A phenylalanine near the C-terminus of bacterial 5-nitrosalicylic acid 1,2-dioxygenase stood out in the site studied here. With the valine and leucine that follow it, it formed a hydrophobic stretch on a surface built mostly of loops. The binder was a nanobody of 117 residues. All structures and binding effects described here were computed, not measured.

Target sequence: MMEQPVYSAQAMEAARKDEAWGSLRWLASGRIGNAEGLTLGRVLIRKGAENPRHCHPNCEELLYLMRGRLEHTLGDETYTLEAGDTLRIPKGVFHNARSTGDEDADMIVAYDSADRQFVLEQP

Starting nanobody: EVQLVESGGGLVQPGRSLTLSCAASGFTVSKHITGWYRQAPGKQRELVAAIAGRVTIYADSVKGRFTISRDNAKNSIYLQMNSLRPEDTALYYCAADLDDGPEDIYWGQGTQVTVSS

A model of the two together, with the target as the first chain:
């Protein structure tokens, strides 16, 4: 059991990871030390940008889009997400998202592993 | 310090089989995501197969024909390639992700596989 169950917003922001396409805010994971079976994150994809195509060999992902619009690939299919939509990404399925709305896309992502793994299709 | 050395490439006829080997040093293969990528002339390097713990991932184009495996005692990974086709012709790279993020993939020198009549 964790000594302190609250992970502060200040600590999270200090650990924010910036990418060319947006940013990653990990809220809970085994690496942070506040989860044993889950990973929770907040992802921003800048207007007009996209993240690289990848898969998670060890976990399923749920994506809840809070703001913006996505064209999200899933295997050979592409889905449009509007704010309020939820997407399930199965274990091992290659996917990525392009932010296609008139503002940055802002989403919550959850994984059923505390040690989320990541494999790029084209590094 | 970290090294990945591929072997087993060559020229083979369509429909034949080939096994690629990758000997790793400087890290423990069983503790990291490892795998095989390939690059055909004029194309981007692409994933062929990866192994992470007990989980294996394959590109759709090779599913059912290629098998990745790992030998922890030899600190090595392998790619068994069956039913080879001309489109499998490429330079094949062994790769390791040492948990430093996507920008820190370690690569071997590559081994050429050519499938031609």
């Amino acid at each position: 059991m964790m000594e302190q169950p609250v992970y502060s917003a200040q600590a999270m922001e200090a650990a924010r990871k910036d990418e060319a396409w947006g940013s990653l805010r990990w809220l809970a994971s085994g690496r942070i030390g506040n989860a044993e079976g889950l990973t929770l994150g907040r992802v921003l994809i800048r207007k007009g940008a996209e993240n690289p195509r990848h898969c998670h060999p060890n976990c399923e992902e749920l994506l809840y889009l809070m703001r913006g619009r996505l064209e999200h690939t899933l295997g050979d299919e592409t889905y449009t997400l509007e704010a309020g939509d939820t997407l399930r990404i199965p274990k091992g399925v290659f996917h990525n998202a392009r932010s296609t709305g008139d503002e940055d896309a802002d989403m919550i992502v959850a994984y059923d592993s505390a040690d989320r793994q990541f494999v790029l299709e084209q590094p | 310090e970290v090294q990945l050395v591929e072997s087993g490439g060559g020229l083979v006829q369509p429909g034949r089989s080939l096994t690629l080997s990758c000997a790793a040093s400087g890290f423990t293969v069983s503790k990291h995501i490892t795998g095989w990528y390939r690059q055909a002339p004029g194309k981007q390097r692409e994933l062929v197969a990866a192994i992470a713990g007990r989980v294996t991932i394959y590109a759709d184009s090779v599913k059912g024909r290629f098998t990745i495996s790992r030998d922890n005692a030899k600190n090595s990974i392998y790619l068994q390639m069956n039913s080879l086709r001309p489109e499998d012709t490429a330079l094949y790279y062994c790769a390791a992700d040492l948990d430093d993020g996507p920008e820190d993939i370690y690569w071997g020198q590559g081994t050429q596989v050519t499938v031609s009549s």

Numbering runs sequentially along each chain, without an antibody scheme. The nanobody framework lay along the target's tail, just beyond that phenylalanine, F118, while CDR2 covered target C55, P57 and F94. Each design was made from, and compared with, the best sequence so far, called the template.

## Design 1: D99G

The replacement D99G removed a CDR3 aspartate that had no stable contact with the target. Predicted binding remained comparable, and the template was kept. Glycine made no lasting contact either, so the charge seemed to matter little in this setting.

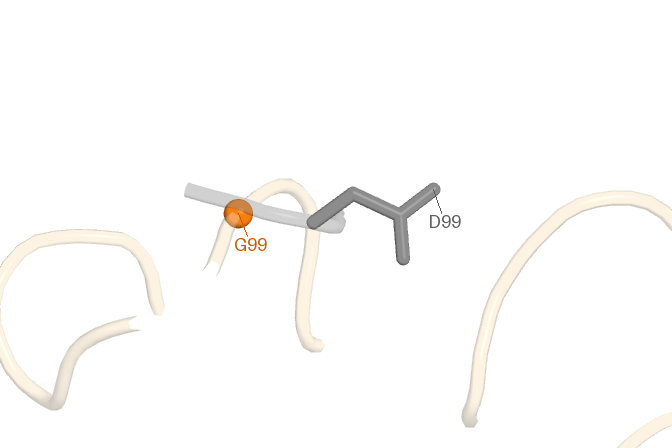
D99G is shown with the old side chain gray and the new residue orange; target residues, blue in close-ups, are too distant to be drawn. In every panel, a dashed line is a polar contact in that particular model; the text counts only contacts that most of the models share.

## Design 2: I33S

In CDR1, I33S put serine in place of an isoleucine resting against target Q117 and V119. The replacement probably left the binder holding the target about as tightly, according to the prediction. Serine hydrogen-bonded to Q117 through both backbone and side chain, and new contacts elsewhere included a salt bridge from binder D99 to target K17. These gains may have offset the lost packing. The template stayed.

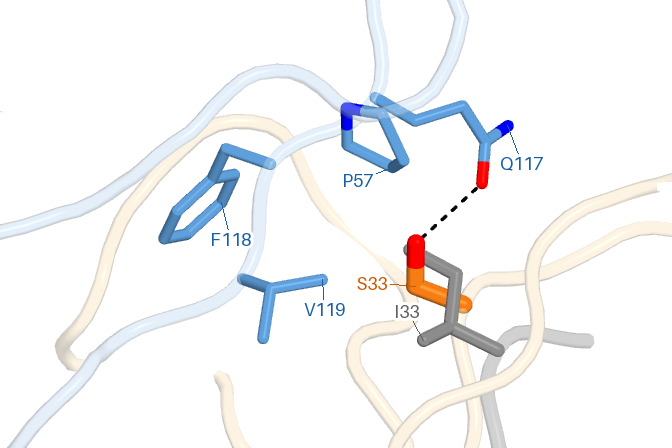
I33S is shown with target P57, Q117, F118 and V119.

## Design 3: D97W

D97W placed tryptophan at a CDR3 position where aspartate only grazed target F118. Computed binding was about the same, and the replacement was not kept. The indole lay against target V119, while target P57 gained contact with binder I33 and lost it with binder V55. The large ring may have rearranged the packing without improving it.

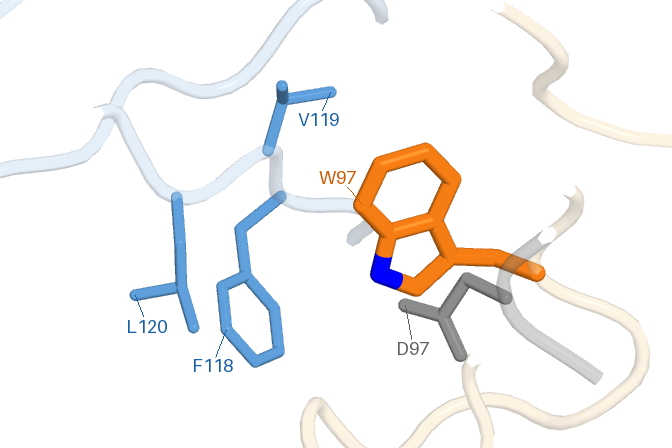
D97W is shown with target F118, V119 and L120.

## Design 4: I33A

I33A cut the CDR1 side chain that met target Q117 and V119 down to a methyl group. Modelled binding remained comparable, so the template stood. Alanine only brushed the target and binder I57 lost target C55, but binder R45 and I105 reached target P123 and L120, respectively. The isoleucine's bulk appeared dispensable in this template.

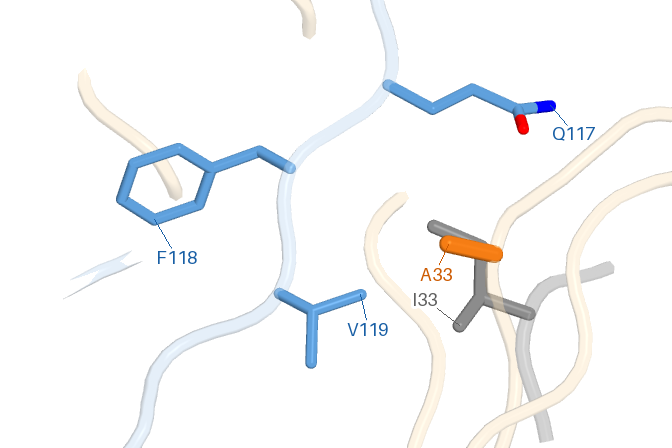
I33A is shown with target Q117, F118 and V119.

## Design 5: I57F

Binder I57 in CDR2 sat against target C55, P57 and F94, and I57F made it aromatic. The binder was predicted to hold the target far less tightly, and isoleucine was retained. No reliable binding arrangement emerged, so new contacts could not be assigned. The rigid ring may have been too large for this patch.

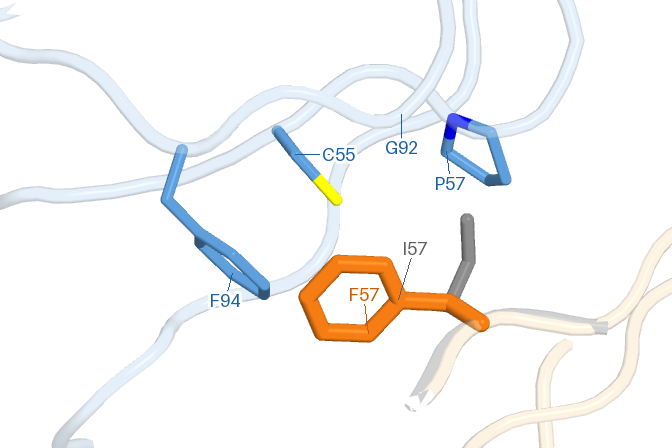
I57F is shown laid onto the template's pose, with target C55, P57, G92 and F94.

## Design 6: D97V and D99G

Two CDR3 aspartates were replaced together: D97, which grazed target F118, became valine, and D99, which had no stable partner, became glycine. Predicted binding was far stronger, and this design became the template.

V97 packed against F118, while G99 lightly touched target R31 and F118. Binder E103 gained a salt bridge to target K17, binder I33 reached target P57 and binder I105 reached target L120, although binder I57 lost target C55. Since D99G alone had changed little, valine was probably needed, whether by itself or in concert with glycine. A compact hydrophobic group plausibly suited the phenyl ring better than a carboxylate or a bulky indole.

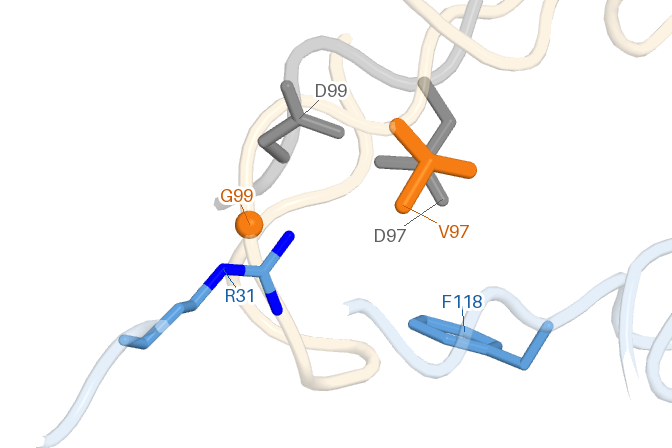
D97V and D99G are shown with target R31 and F118.

## Design 7: I105F

I105F enlarged a CDR3 residue lying against target F118 and L120. Computed binding deteriorated, and the template kept isoleucine. Phenylalanine touched the same two residues, so the contacts did not explain the loss.

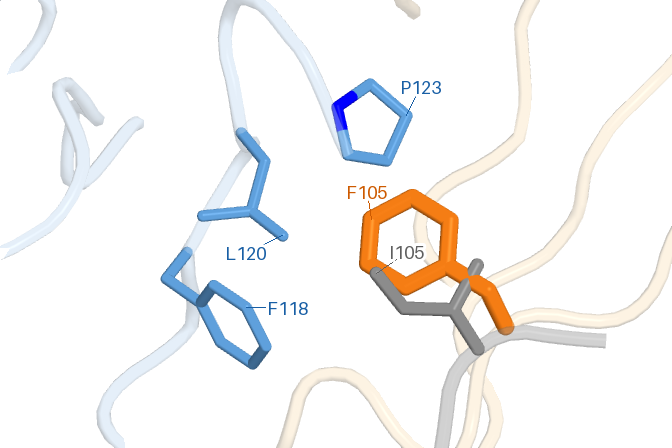
I105F is shown with target F118, L120 and P123.

## Design 8: A50V and D100Y

A50V enlarged a CDR2 alanine touching target V119. Alongside it, D100Y replaced a CDR3 aspartate that formed a salt bridge with target K17, leaned on R31 and made a backbone hydrogen bond to R116. The pair was expected to leave the binder attached less tightly, and neither was kept.

V50 still met V119 and Y100 retained R31 and R116, but the salt bridge vanished and binder I57 lost target P57. Either lost charge pairing or crowding at position 50 could have been responsible.

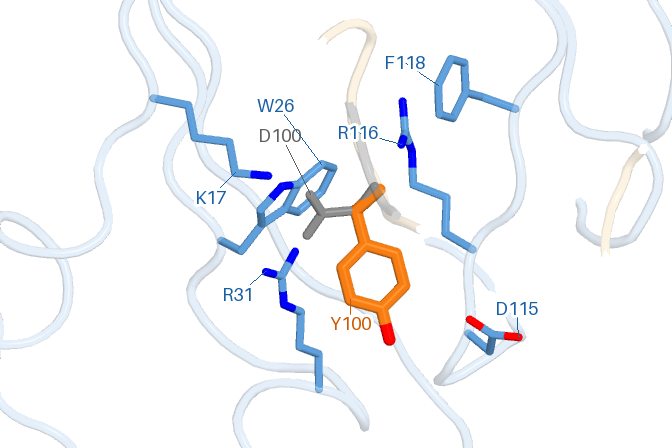
D100Y is shown with target K17, W26, R31, D115, R116 and F118.

## Design 9: I57P

I57P put proline in CDR2, where isoleucine now contacted target P57 and F94. Modelled binding was far weaker, and the template was unchanged. The new proline retained only F94. Proline offers less reach, restricts the backbone and lacks an amide hydrogen, so both packing and local structure may have suffered. Together with I57F, this suggested a patch particular about shape.

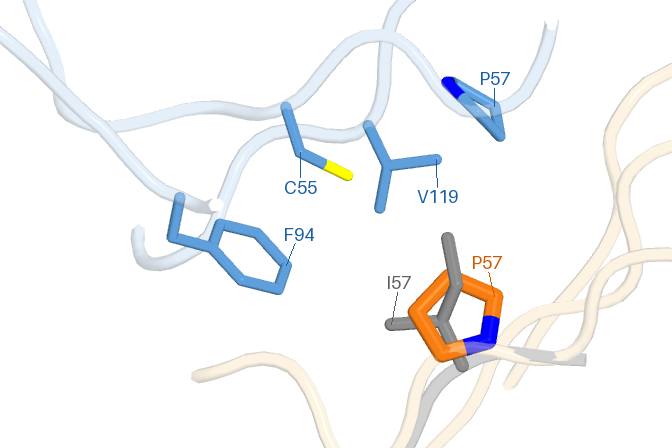
Binder I57P is shown with target C55, P57, F94 and V119.

## Design 10: A52Y

A52Y introduced tyrosine at a CDR2 alanine that touched target P57. Predicted binding improved, and the replacement entered the template. Tyrosine lay against target N58 and Q117 instead, while binder I33 lost a contact with target F118. The larger side chain probably helped by covering surface that alanine could not reach.

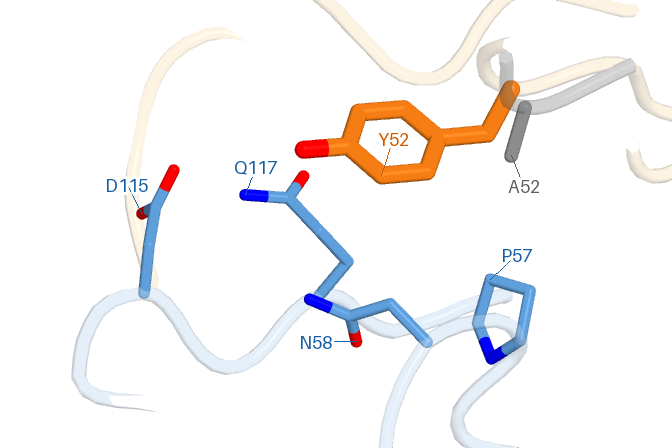
A52Y is shown with target P57, N58, D115 and Q117.

## Design 11: I33L

I33L moved the branch point of the CDR1 side chain, which now met target P57, Q117 and V119. The binder was predicted to grip the target more tightly, and this design became the template. Leucine kept P57 and V119 but released Q117. Binder Y52 gained a hydrogen bond to target D115, and binder I57 regained target C55. As serine and alanine had earlier matched isoleucine, the benefit probably came from a shape that let CDR2 settle, more than from hydrophobicity itself.

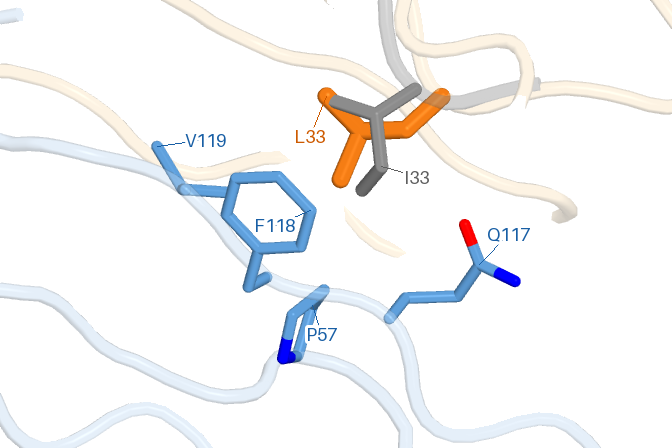
I33L is shown with target P57, Q117, F118 and V119.

## Design 12: Y52D

Y52D put aspartate in place of the tyrosine that covered target N58 and Q117 and hydrogen-bonded to D115. Computed binding was weaker, so tyrosine stayed. Aspartate touched target P57 and Q117 but lost N58 and the hydrogen bond. Its smaller surface, and a negative charge in the vicinity of D115, were plausible causes.

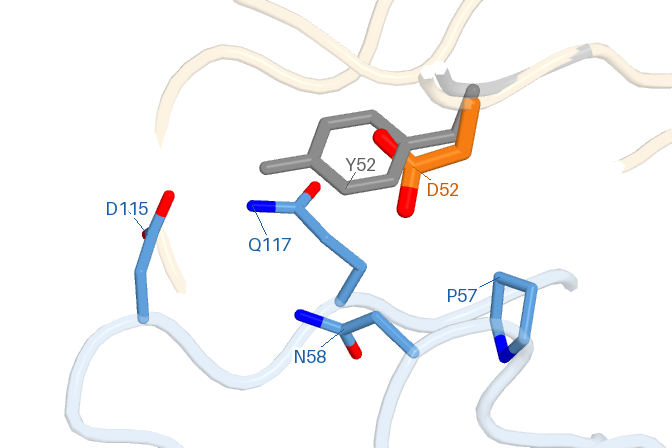
Y52D is shown with target P57, N58, D115 and Q117.

## Design 13: Y52L

Y52L exchanged the same tyrosine, with its contacts to target N58, D115 and Q117, for an aliphatic residue. Modelled binding remained comparable, and the template stood. Leucine packed against target P57, N58 and Q117, while binder V55 lost P57. The hydrogen bond to D115 thus seemed optional when a sizeable uncharged side chain covered the patch.

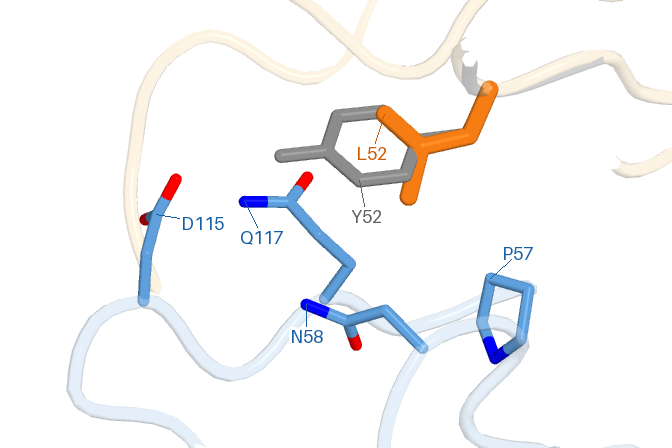
Y52L is shown with target P57, N58, D115 and Q117.

## Design 14: V55L

V55L lengthened a CDR2 side chain resting on target P57. It was expected to leave the binder attached about as tightly, and was not carried forward. Leucine kept P57 and added target N58. That extra contact may have offered little because binder Y52 already covered N58.

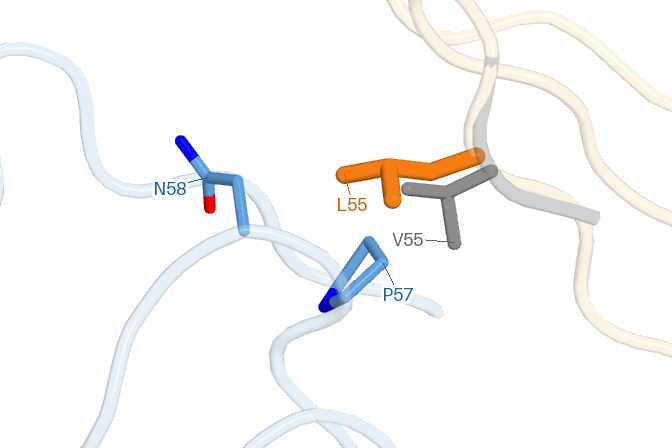
V55L is shown with target P57 and N58.

## Design 15: D100K

D100K reversed the charge of the CDR3 aspartate, which now formed salt bridges with both target K17 and R31, besides its backbone hydrogen bond to R116. Predicted binding was far weaker, and aspartate was retained. Lysine still lay against R31, but both bridges and the hydrogen bond disappeared, and binder I105 lost target L120. Repulsion from these basic residues probably disturbed the loop.

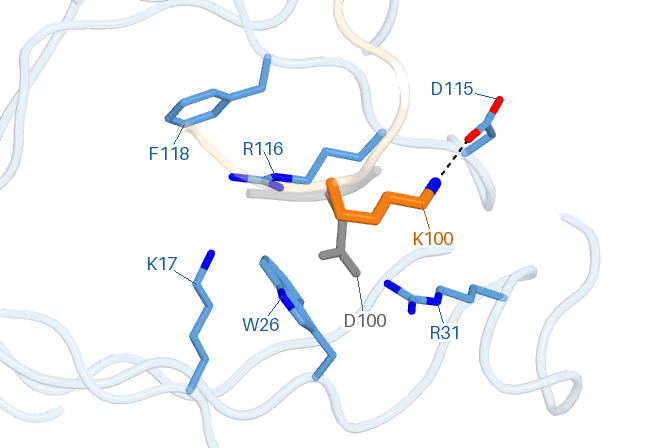
D100K is shown with target K17, W26, R31, D115, R116 and F118.

## Design 16: G101Y

G101Y added a ring where a CDR3 glycine skimmed target K17 and F118. Computed binding remained comparable, leaving the template as it was. Tyrosine packed against target K17, L24 and W26 and hydrogen-bonded to the backbone of A15, while binder D100 gained a backbone hydrogen bond to W26. However, D100 lost its bridge to K17, binder Q44 its hydrogen bond to target Q122, and binder P102 its contact with target L120. Gains and losses apparently cancelled.

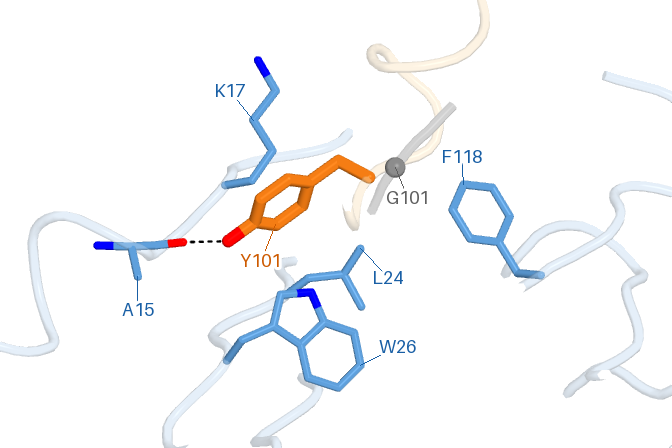
G101Y is shown with target A15, K17, L24, W26 and F118.

## Design 17: P102V

P102V replaced the CDR3 proline lying against target L120. In the prediction, the binder held on about as tightly, and proline stayed in the template. Valine made the same contact, suggesting that a small hydrophobic group sufficed without proline's rigidity.

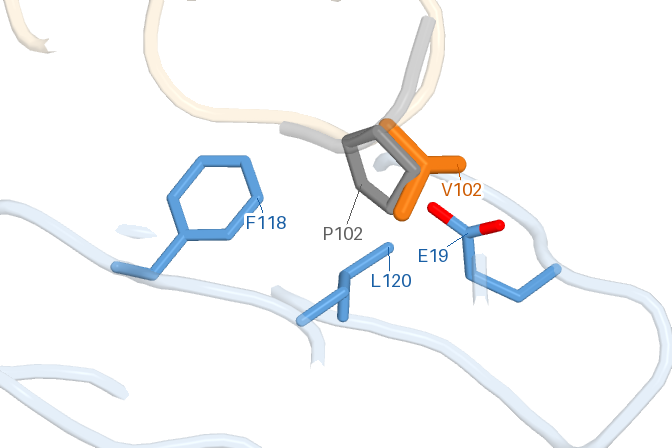
P102V is shown with target E19, F118 and L120.

## Design 18: G99Q

G99Q gave a long polar side chain to the CDR3 glycine that lightly touched target R31 and F118. Modelled binding was far weaker, and glycine was kept. Glutamine made the same faint contacts, but three neighbors lost theirs: binder D100 its backbone hydrogen bond to target R116, binder P102 its packing with target L120, and binder E103 its bridge to target K17. Aspartate and glycine had been interchangeable in the starting nanobody, so the loop may have come to depend on glycine's small size or flexibility only in its later arrangement.

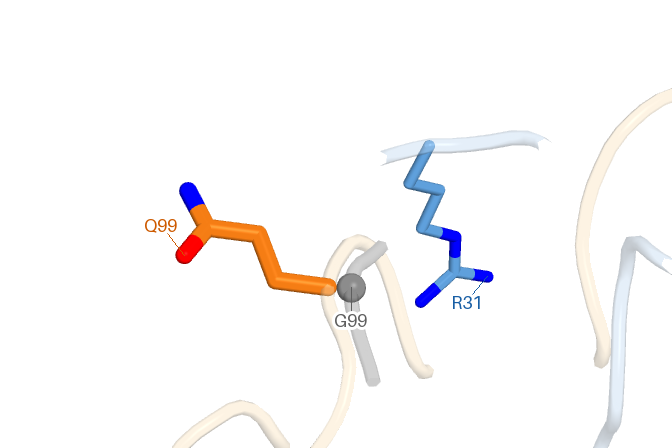
G99Q is shown with target R31.

## Design 19: Y52K

Y52K placed lysine where tyrosine met target N58, D115 and Q117. Predicted binding deteriorated greatly, and the template was retained. Lysine formed a salt bridge with D115 and kept Q117, while binder V55 picked up N58. Yet binder L33 lost target P57, binder D100 its hydrogen bond to target R116, and binder I105 its contact with target F118. One new ion pair apparently could not repay the wider disruption, and neither charge tried at position 52 matched tyrosine or leucine.

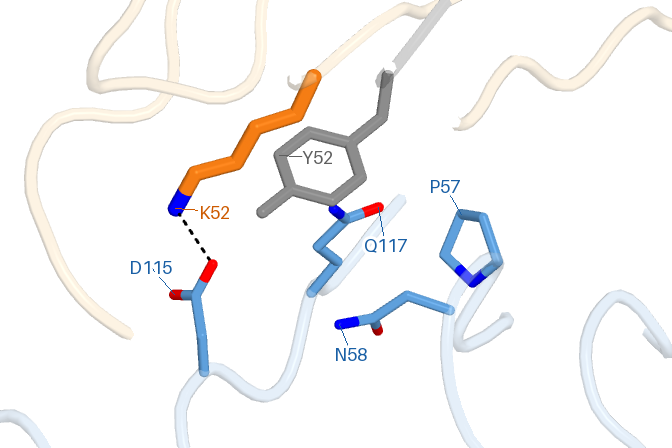
Y52K is shown with target P57, N58, D115 and Q117.

## What the predictions favored

Design 11 was the best overall. It carried I33L, A52Y, D97V and D99G, had a confidently modelled interface, and was predicted to bind far better than the starting nanobody.

Final sequence: EVQLVESGGGLVQPGRSLTLSCAASGFTVSKHLTGWYRQAPGKQRELVAAIYGRVTIYADSVKGRFTISRDNAKNSIYLQMNSLRPEDTALYYCAAVLGDGPEDIYWGQGTQVTVSS

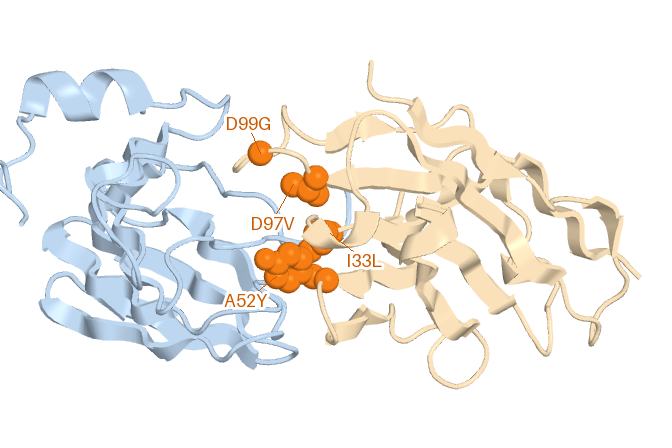
The whole final complex is shown with the target pale blue, the binder pale orange and the side chains that differ from the start as orange spheres.

Along the target's tail, the predictions favored moderately sized hydrophobic side chains: binder V97 and I105 against target F118, binder L33 against target V119, and proline or valine at 102 against target L120. Framework residues Y37, Q44, R45, L47 and W107 held the end of the tail, partly through hydrogen bonds to its backbone, although none was varied.

Around target P57, they favored isoleucine at binder position 57 and a large uncharged residue, tyrosine or leucine, at 52. Facing target K17 and R31, they favored an acidic CDR3, with D100 bridging both, E103 and D104 also pairing with K17, and glycine at 99.

The choices to avoid, on these predictions, were phenylalanine at binder positions 57 or 105, proline at 57, a charge at 52, lysine at 100 and glutamine at 99. Extra contacts from larger residues at 55, 97 or 101 brought no predicted gain, so fit across the whole interface appeared to matter more than added bulk.